Fitting an antibody Fv to a soybean cupin domain

This site posed a mixed chemical problem: greasy helical side chains lay beside a glutamate, and the neighbouring strands combined a bare glycine with both positive and negative charges. A binder had to cover the nonpolar surface without stranding those charges. The target was an (S)-ureidoglycine aminohydrolase cupin domain-containing protein from Glycine subgenus Soja. All structures were computed, as was every verdict on whether a mutation helped, hurt or preserved binding; nothing was measured.

Target sequence: MTPNKLYFHLSPDLTTVFFHLTPELTMSVESKPTELRLLELGVISWTKWGRAPGQYESHTEAQETYFLLRGRVKFIPKDSTYDPIEFGAGDLVTIPKGLTCTWDISVAVDAHYKFQP

Starting Fv: VH: DVQLQESGPSLVKPSQTLSLTCSVTGDTSGFQRWSWIRKFPGNRLEYMGYVIDSGSTYYNPSLKSRISITRDTSKNQYYLDLNSVTTEDTATYYCANLWNFYWGQGTLVTVSA VL: DIVLTQSPATLSVTPGNSVSLSCRASQSIMFSLHWYQQKSHESPRLLIKYALVLESGIPSRFSGSGSGTDFTLSINSVETEDFGMYFCQQDYTDPYTFGGGTKLEIK

A model of the two together, with the target as the first chain:
């Protein structure tokens, strides 16, 4: 087993990091999407979500997409060979269905999110 | 729906502590930021701070540690304490939940000798 | 702190005409800008949330536009019940801040 390796690549425009957590599971973090892109995605109409600082385990039942207005998160996939993935305010994060993880929140999260079964 | 109602004194003397209660009714499930806002004569609004159900708080630095906001979930109330008031603290005080955009009716508090 | 600058301070309008109220933020707040109406002796009434979204129960003559630093509240065909104070509020970062307001009065 290759020790402690996170496999990722950047989008051609360098705004999005894709994290290949397993062959089947890919997560993305898009830094500071344009306001036009957020409008086209409909982010301002998505459900509001907030979470106080703390450590939270979760398992995604479907794809989840978050746009963070505030917060600082260390996202820890269940397999301990992965480095934590960091994201925060201004990031658009897509988490695949079927991922077990820990959210280590150091600054309270305010976000819009949608659930895409 | 959520309803918020302020209560407390309408007159406070300088150097005293201004203490207000916000009574909350209705559905308070989920994440909430329980806030206090004040409107000065001349219509300027100032965000004072919030408390969340975990007890974590945020206070506007402009209030220089004079402020305390606390929450009693068992009574569905939250409170403002503003220490060492002066006449410059005369304002209409609102409790509000700006997460869901609910406002109380407001209560005028006058600080005078 | 993020400063919200509203203009004009006062706007006089004949009923039936349309108006636009401006709110400018000192730095980008994306869409985290909300518009309120407040009449004398009343609680603030939410009109527009997230710059663009009309609140349920608000007449469709109200609309919001803009993002980032420049925001506009538009009132199509002003009615007499529309007079009062209008203010913008941001919740992008702590502390939340409010604009100084625009007084809409009937000419």
């Amino acid at each position: 087993m290759t020790p402690n390796k996170l496999y990722f690549h950047l989008s051609p425009d360098l705004t999005t990091v894709f994290f290949h957590l397993t062959p089947e599971l890919t997560m993305s973090v898009e830094s500071k999407p344009t306001e036009l892109r957020l409008l086209e995605l409909g982010v301002i109409s998505w459900t509001k979500w907030g979470r106080a600082p703390g450590q939270y385990e979760s398992h995604t039942e479907a794809q989840e997409t978050y746009f963070l207005l505030r917060g600082r998160v260390k996202f820890i996939p269940k397999d301990s060979t992965y480095d934590p993935i960091e994201f925060g305010a201004g990031d658009l994060v897509t988490i695949p269905k079927g991922l077990t993880c820990t959210w280590d929140i150091s600054v309270a999260v305010d976000a819009h999110y949608k659930f895409q079964p | 729906d959520v309803q918020l109602q302020e209560s407390g004194p309408s007159l406070v003397k300088p150097s005293q502590t201004l203490s207000l209660t916000c009574s909350v009714t209705g559905d308070t499930s989920g994440f909430q930021r329980w806030s206090w806002i004040r409107k000065f004569p001349g219509n300027r609004l100032e965000y004072m701070g919030y408390v969340i159900d975990s007890g974590s708080t945020y206070y506007n630095p402009s209030l220089k540690s004079r402020i305390s906001i606390t929450r009693d979930t068992s009574k569905n109330q939250y409170y403002l304490d503003l220490n060492s008031v002066t006449t410059e603290d005369t304002a209409t005080y609102y409790c509000a939940n700006l997460w869901n955009f609910y406002w109380g009716q407001g209560t005028l508090v006058t600080v005078s000798a | 702190d993020i400063v919200l600058t509203q203009s004009p301070a006062t706007l006089s309008v004949t009923p039936g005409n349309s108006v636009s109220l401006s709110c400018r933020a000192s730095q980008s707040i994306m869409f985290s800008l909300h518009w309120y109406q407040q009449k004398s002796h009343e609680s603030p009434r939410l009109l527009i949330k997230y710059a663009l979204v009309l609140e349920s129960g608000i007449p469709s003559r109200f609309s919001g536009s803009g993002s980032g630093t420049d925001f506009t509240l538009s009132i199509n065909s002003v009615e007499t019940e529309d007079f009062g104070m209008y203010f913008c509020q941001q919740d992008y970062t702590d502390p939340y801040t409010f604009g100084g307001g625009t007084k809409l009065e009937i000419k």

Numbering is sequential along each chain. Binder residues carry VH or VL, and unprefixed residues belong to the target. At the start, VH F31 and VH W99 covered the strand from K48 to R51, CDR-L1 and CDR-L2 met the helical residues E35 and I44, and CDR-L3 gathered around R70. Each step was built on the incumbent, the best design so far.

The first step, VH W99Y with VL F31H/D91S, was predicted to weaken binding greatly. VH W99 in CDR-H3 had lain against K48, W49, G50 and D110, VL F31 in CDR-L1 against E35 and I44, and VL D91 in CDR-L3 had made a backbone hydrogen bond to R70. The variant had no reliable docked position, and blame could not be divided among the mutations.

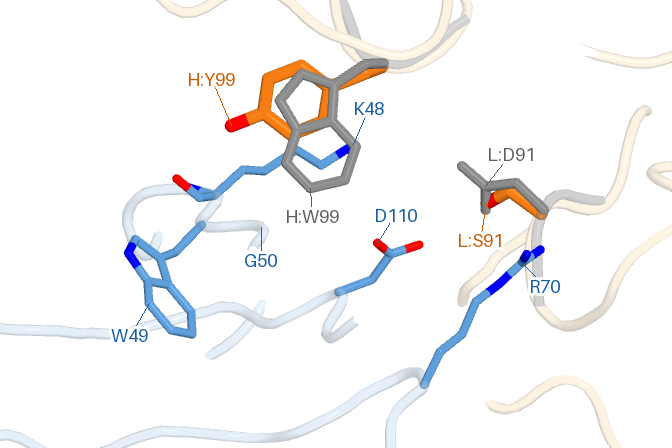
VH W99Y and VL D91S overlaid on the earlier pose near K48, W49, G50, R70 and D110, with old side chains gray, new ones orange and target residues blue. The close-ups each come from a single predicted structure, whose polar contacts are dashed; the description keeps to bonds found in a majority of the models.

VL D91S alone was far inferior by the score, again without a dependable pose. Serine could have offered the same backbone bond to R70, so that contact did not explain the loss. Perhaps the aspartate shaped the loop or offset the arginine's charge.

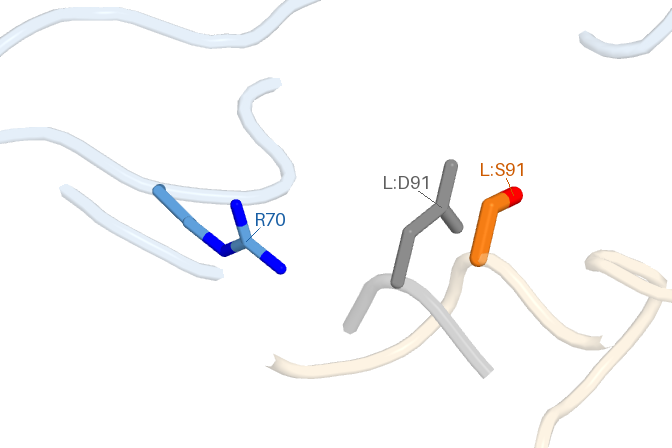
VL D91S beside R70.

Next door, VL Y92K was expected to be a stronger binder, and it became the incumbent. The tyrosine had hydrogen-bonded to R70 through its backbone, whereas the lysine only grazed that residue. The contacts gave no reason for the gain, though the ring was evidently dispensable.

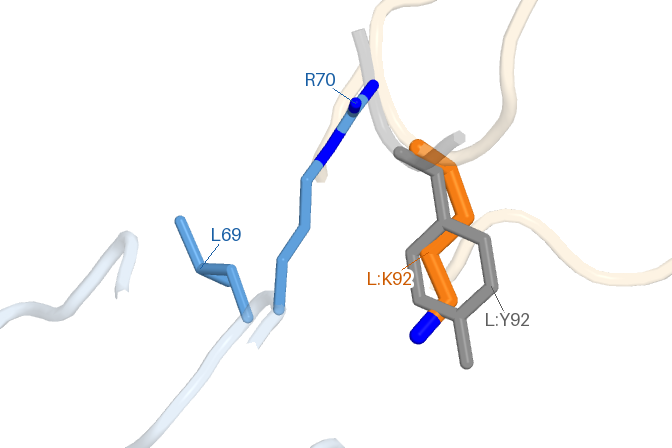
VL Y92K with L69 and R70.

VL F31V/S32N/L52I was predicted to weaken binding sharply. It shrank the side chain covering E35 and I44, enlarged a serine that brushed L69, and rebranched a CDR-L2 leucine resting on I44. No credible complex emerged to show which change mattered.

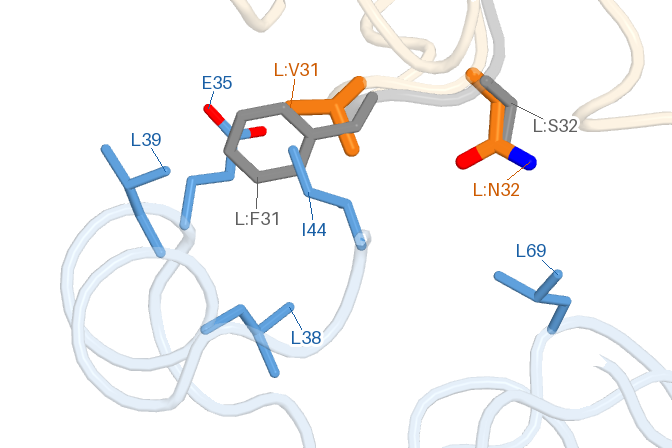
VL F31V/S32N overlaid on the earlier pose, with E35, L38, L39, I44 and L69.

With VL F31H by itself, the Fv was expected to be a much weaker binder and could not be placed with confidence. Histidine kept a flat ring, but a smaller and more polar one, which probably made a poor partner for I44 and the aliphatic stem of E35.

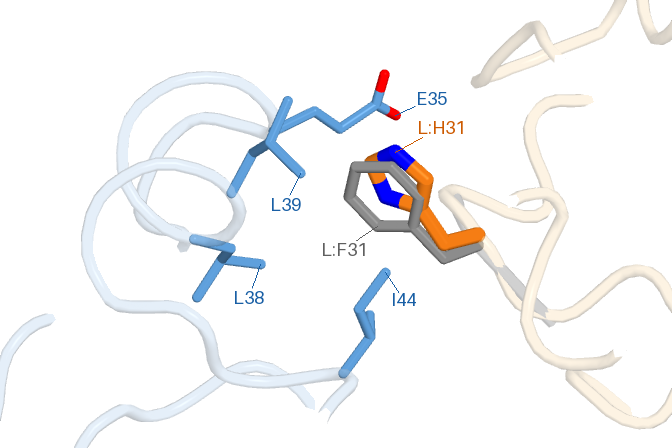
VL F31H overlaid on the earlier pose, facing E35, L38, L39 and I44.

On the other chain, VH F31Y in CDR-H1 was inferior by the score. Tyrosine still sat against G50 and R51, and VL K92 gained a backbone hydrogen bond to R70, but the salt bridge between VH R33 and D110 disappeared. Accommodating the hydroxyl may have shifted the loop enough to break that pair.

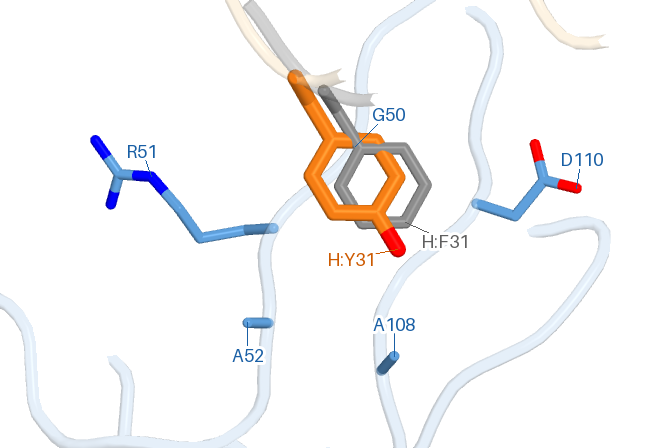
VH F31Y among G50, R51, A52, A108 and D110.

VL Y96F left predicted binding about unchanged, and the incumbent stayed. Either ring at this CDR-L3 position lay against R70, suggesting that the aromatic face did the work and the hydroxyl added little.

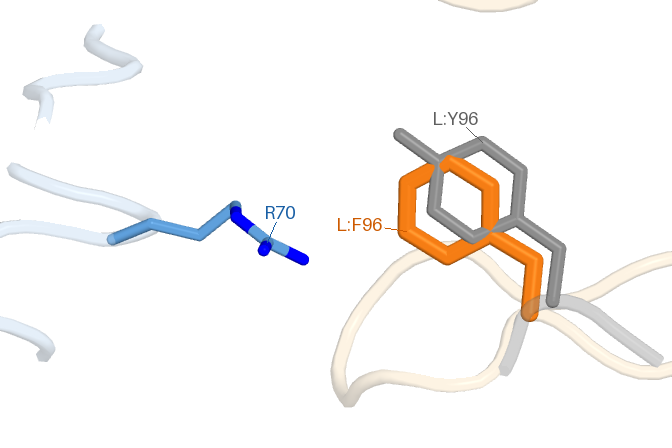
VL Y96F next to R70.

VH W99Y with VL Y50L was far inferior by the score. Besides replacing the indole on the strand, it removed a CDR-L2 tyrosine that touched I44 and H112 and hydrogen-bonded to K48, a bond leucine's side chain cannot make. The model found no trustworthy pose, and either mutation could have been responsible.

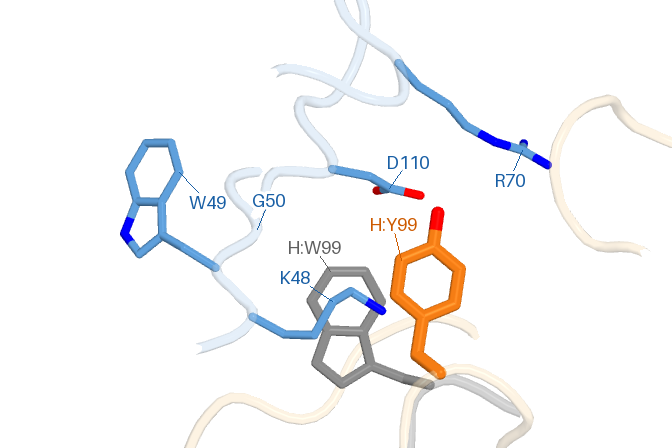
VH W99Y overlaid on the earlier pose, with K48, W49, G50, R70 and D110.

A large drop in binding was predicted for VL F31L, which also lacked a convincing pose. Leucine is thoroughly nonpolar, so greasiness alone did not seem to satisfy the surface at E35 and I44. The reach and flat shape of the phenyl ring probably counted too.

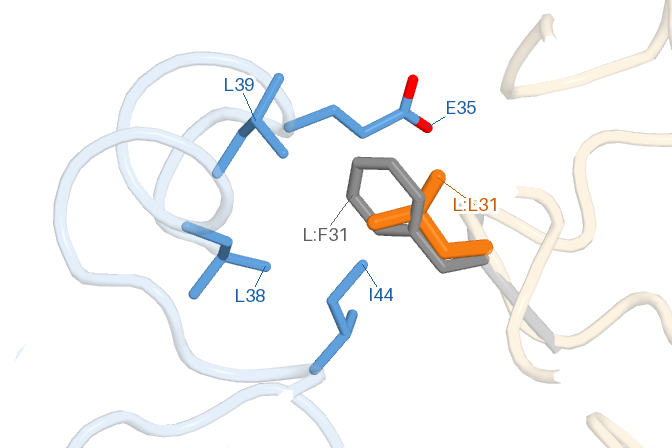
VL F31L overlaid on the earlier pose near E35, L38, L39 and I44.

VH W99H was expected to be a much weaker binder. Histidine retained K48 and D110 but lost the tryptophan's packing on W49 and G50. Glycine leaves a strand's backbone open for a ring to lie on, and the small, polar imidazole apparently covered it poorly.

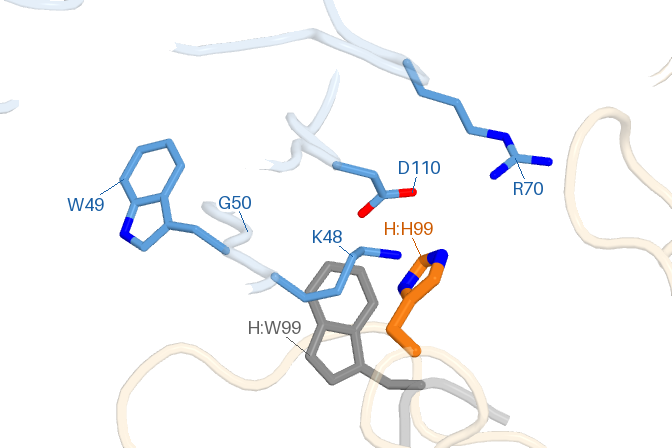
VH W99H with K48, W49, G50, R70 and D110.

VL F31V, now on its own, was predicted to weaken binding severely, with no settled pose. Short, branched valine presumably could not span E35 and I44. This mutation was enough to account for the earlier triple's result, although that did not clear its companions.

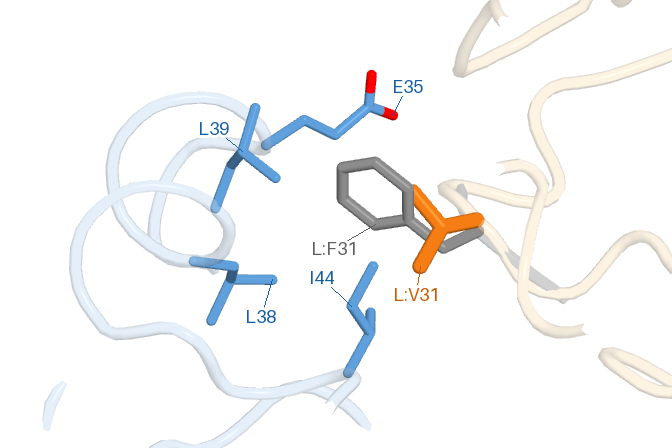
VL F31V overlaid on the earlier pose, opposite E35, L38, L39 and I44.

VH S54D/Y58F with VL I29L was superior by the score, and all three were carried forward. In CDR-H2, VH S54 had only skimmed A52, and the aspartate now rested against it. Neither of the other positions touched the target consistently, before or after, while VL Y96 loosened its contact with R70. Closer packing on the A52 loop may have helped, but so might adjustments within the Fv.

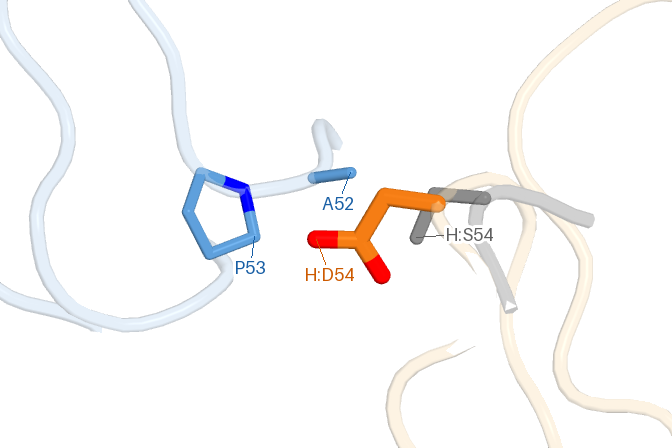
VH S54D beside A52 and P53.

VH W99F with VL Y96F was predicted to strengthen binding, and the pair joined the incumbent. VH F99 kept the tryptophan's packing on K48, W49, G50 and D110, suggesting that a nonpolar single ring could do what histidine had not. VL F96 restored packing on R70, which the tyrosine by then scarcely reached. VL Y96F had been neutral earlier, but in a background where that contact was intact, so the credit could not be assigned to either mutation.

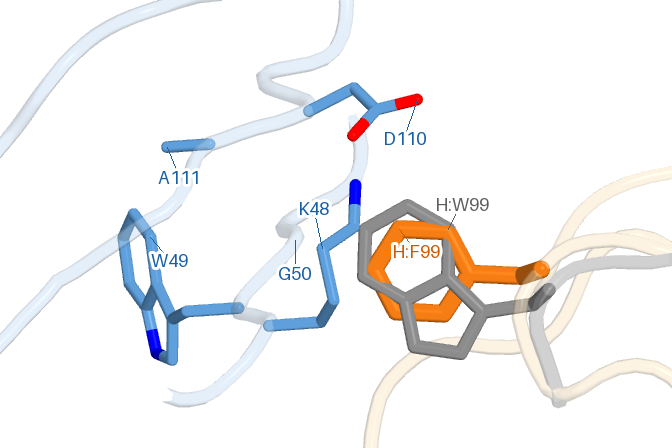
VH W99F with K48, W49, G50, D110 and A111.

VL D91P/D94Y was expected to be a far weaker binder, and no reliable complex was found. VL D91 had supplied its backbone bond to R70, and VL D94 a salt bridge. Losing both carboxylates probably left the arginine poorly compensated, and proline may also have distorted CDR-L3.

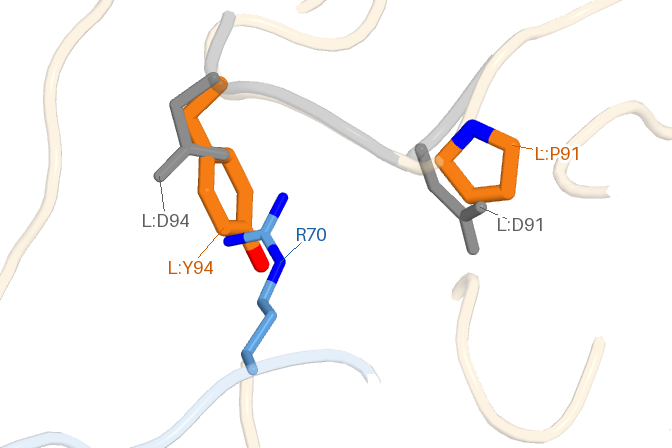
VL D91P/D94Y overlaid on the earlier pose at R70.

VL F31S/Y50S came out far inferior by the score. VL F31 by now contacted E35, L38, L39 and I44, but serine only brushed L39 and I44. VL S50 kept I44 while losing H112 and K48, hydrogen bond included. The heavy chain's contacts shifted as well: VH G30 bonded to the G50 backbone, VH Q32 replaced VH F31 against G50 and R51, and VH D54 left A52. The two rings together seemed to hold the whole Fv in register.

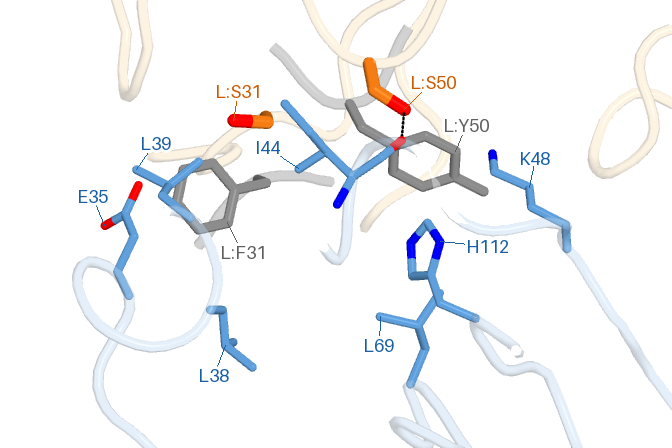
VL F31S/Y50S with E35, L38, L39, I44, K48, L69 and H112.

VL L52Y was predicted to weaken binding. The larger side chain kept I44 and added L39, yet the backbone bond from VL D91 to R70 was lost. Extra bulk at the helices may have tilted the light chain, costing more than the new packing returned.

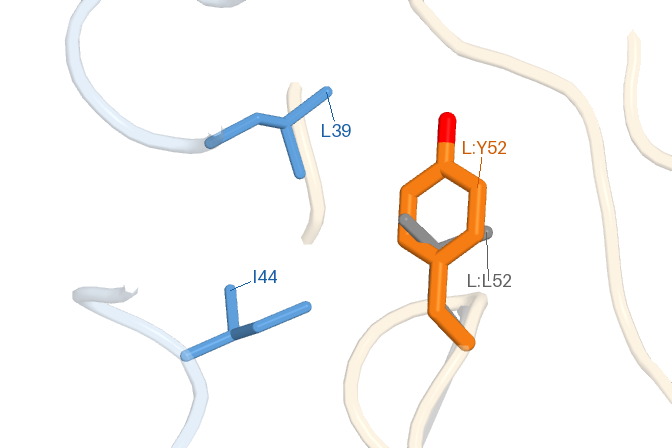
VL L52Y against L39 and I44.

The best design overall therefore carried VH S54D/Y58F/W99F and VL I29L/Y92K/Y96F. It was far superior to the start by the score, with a confidently modelled interface.

Final Fv: VH: DVQLQESGPSLVKPSQTLSLTCSVTGDTSGFQRWSWIRKFPGNRLEYMGYVIDDGSTFYNPSLKSRISITRDTSKNQYYLDLNSVTTEDTATYYCANLFNFYWGQGTLVTVSA VL: DIVLTQSPATLSVTPGNSVSLSCRASQSLMFSLHWYQQKSHESPRLLIKYALVLESGIPSRFSGSGSGTDFTLSINSVETEDFGMYFCQQDKTDPFTFGGGTKLEIK

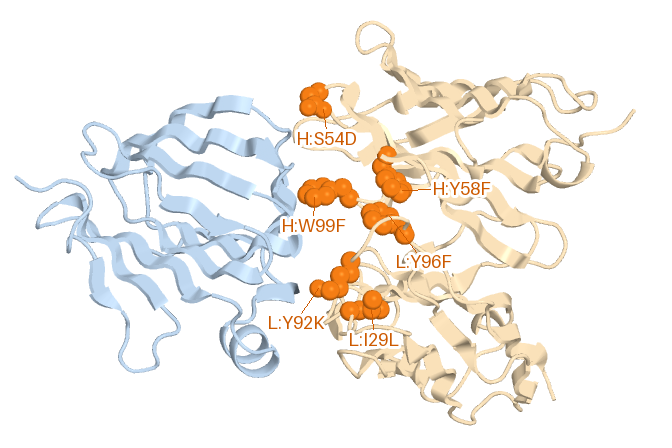
The whole final complex, with the target pale blue, the binder pale orange and side chains that differ from the start as orange spheres.

The predictions favored nonpolar rings on both halves of this site. On the helices, that meant phenylalanine at VL 31, where histidine, leucine and valine each fell far short, with leucine preferred to tyrosine at VL 52. Tyrosine at VL 50 linked I44 to K48 and H112, although it was never changed alone. On the strand, they favored phenylalanine or tryptophan over histidine at VH 99, and phenylalanine over tyrosine at VH 31.

Around the charges, the favored arrangement had aspartates at VL 91 and VL 94 and a ring at VL 96 facing R70, with VH R33 paired to D110. Lysine was preferred to tyrosine at VL 92, for reasons the contacts left open. The changes to avoid were shrinking the central rings or making them more polar, stripping acids from CDR-L3, and adding bulk that gained a local contact at the expense of a polar interaction elsewhere.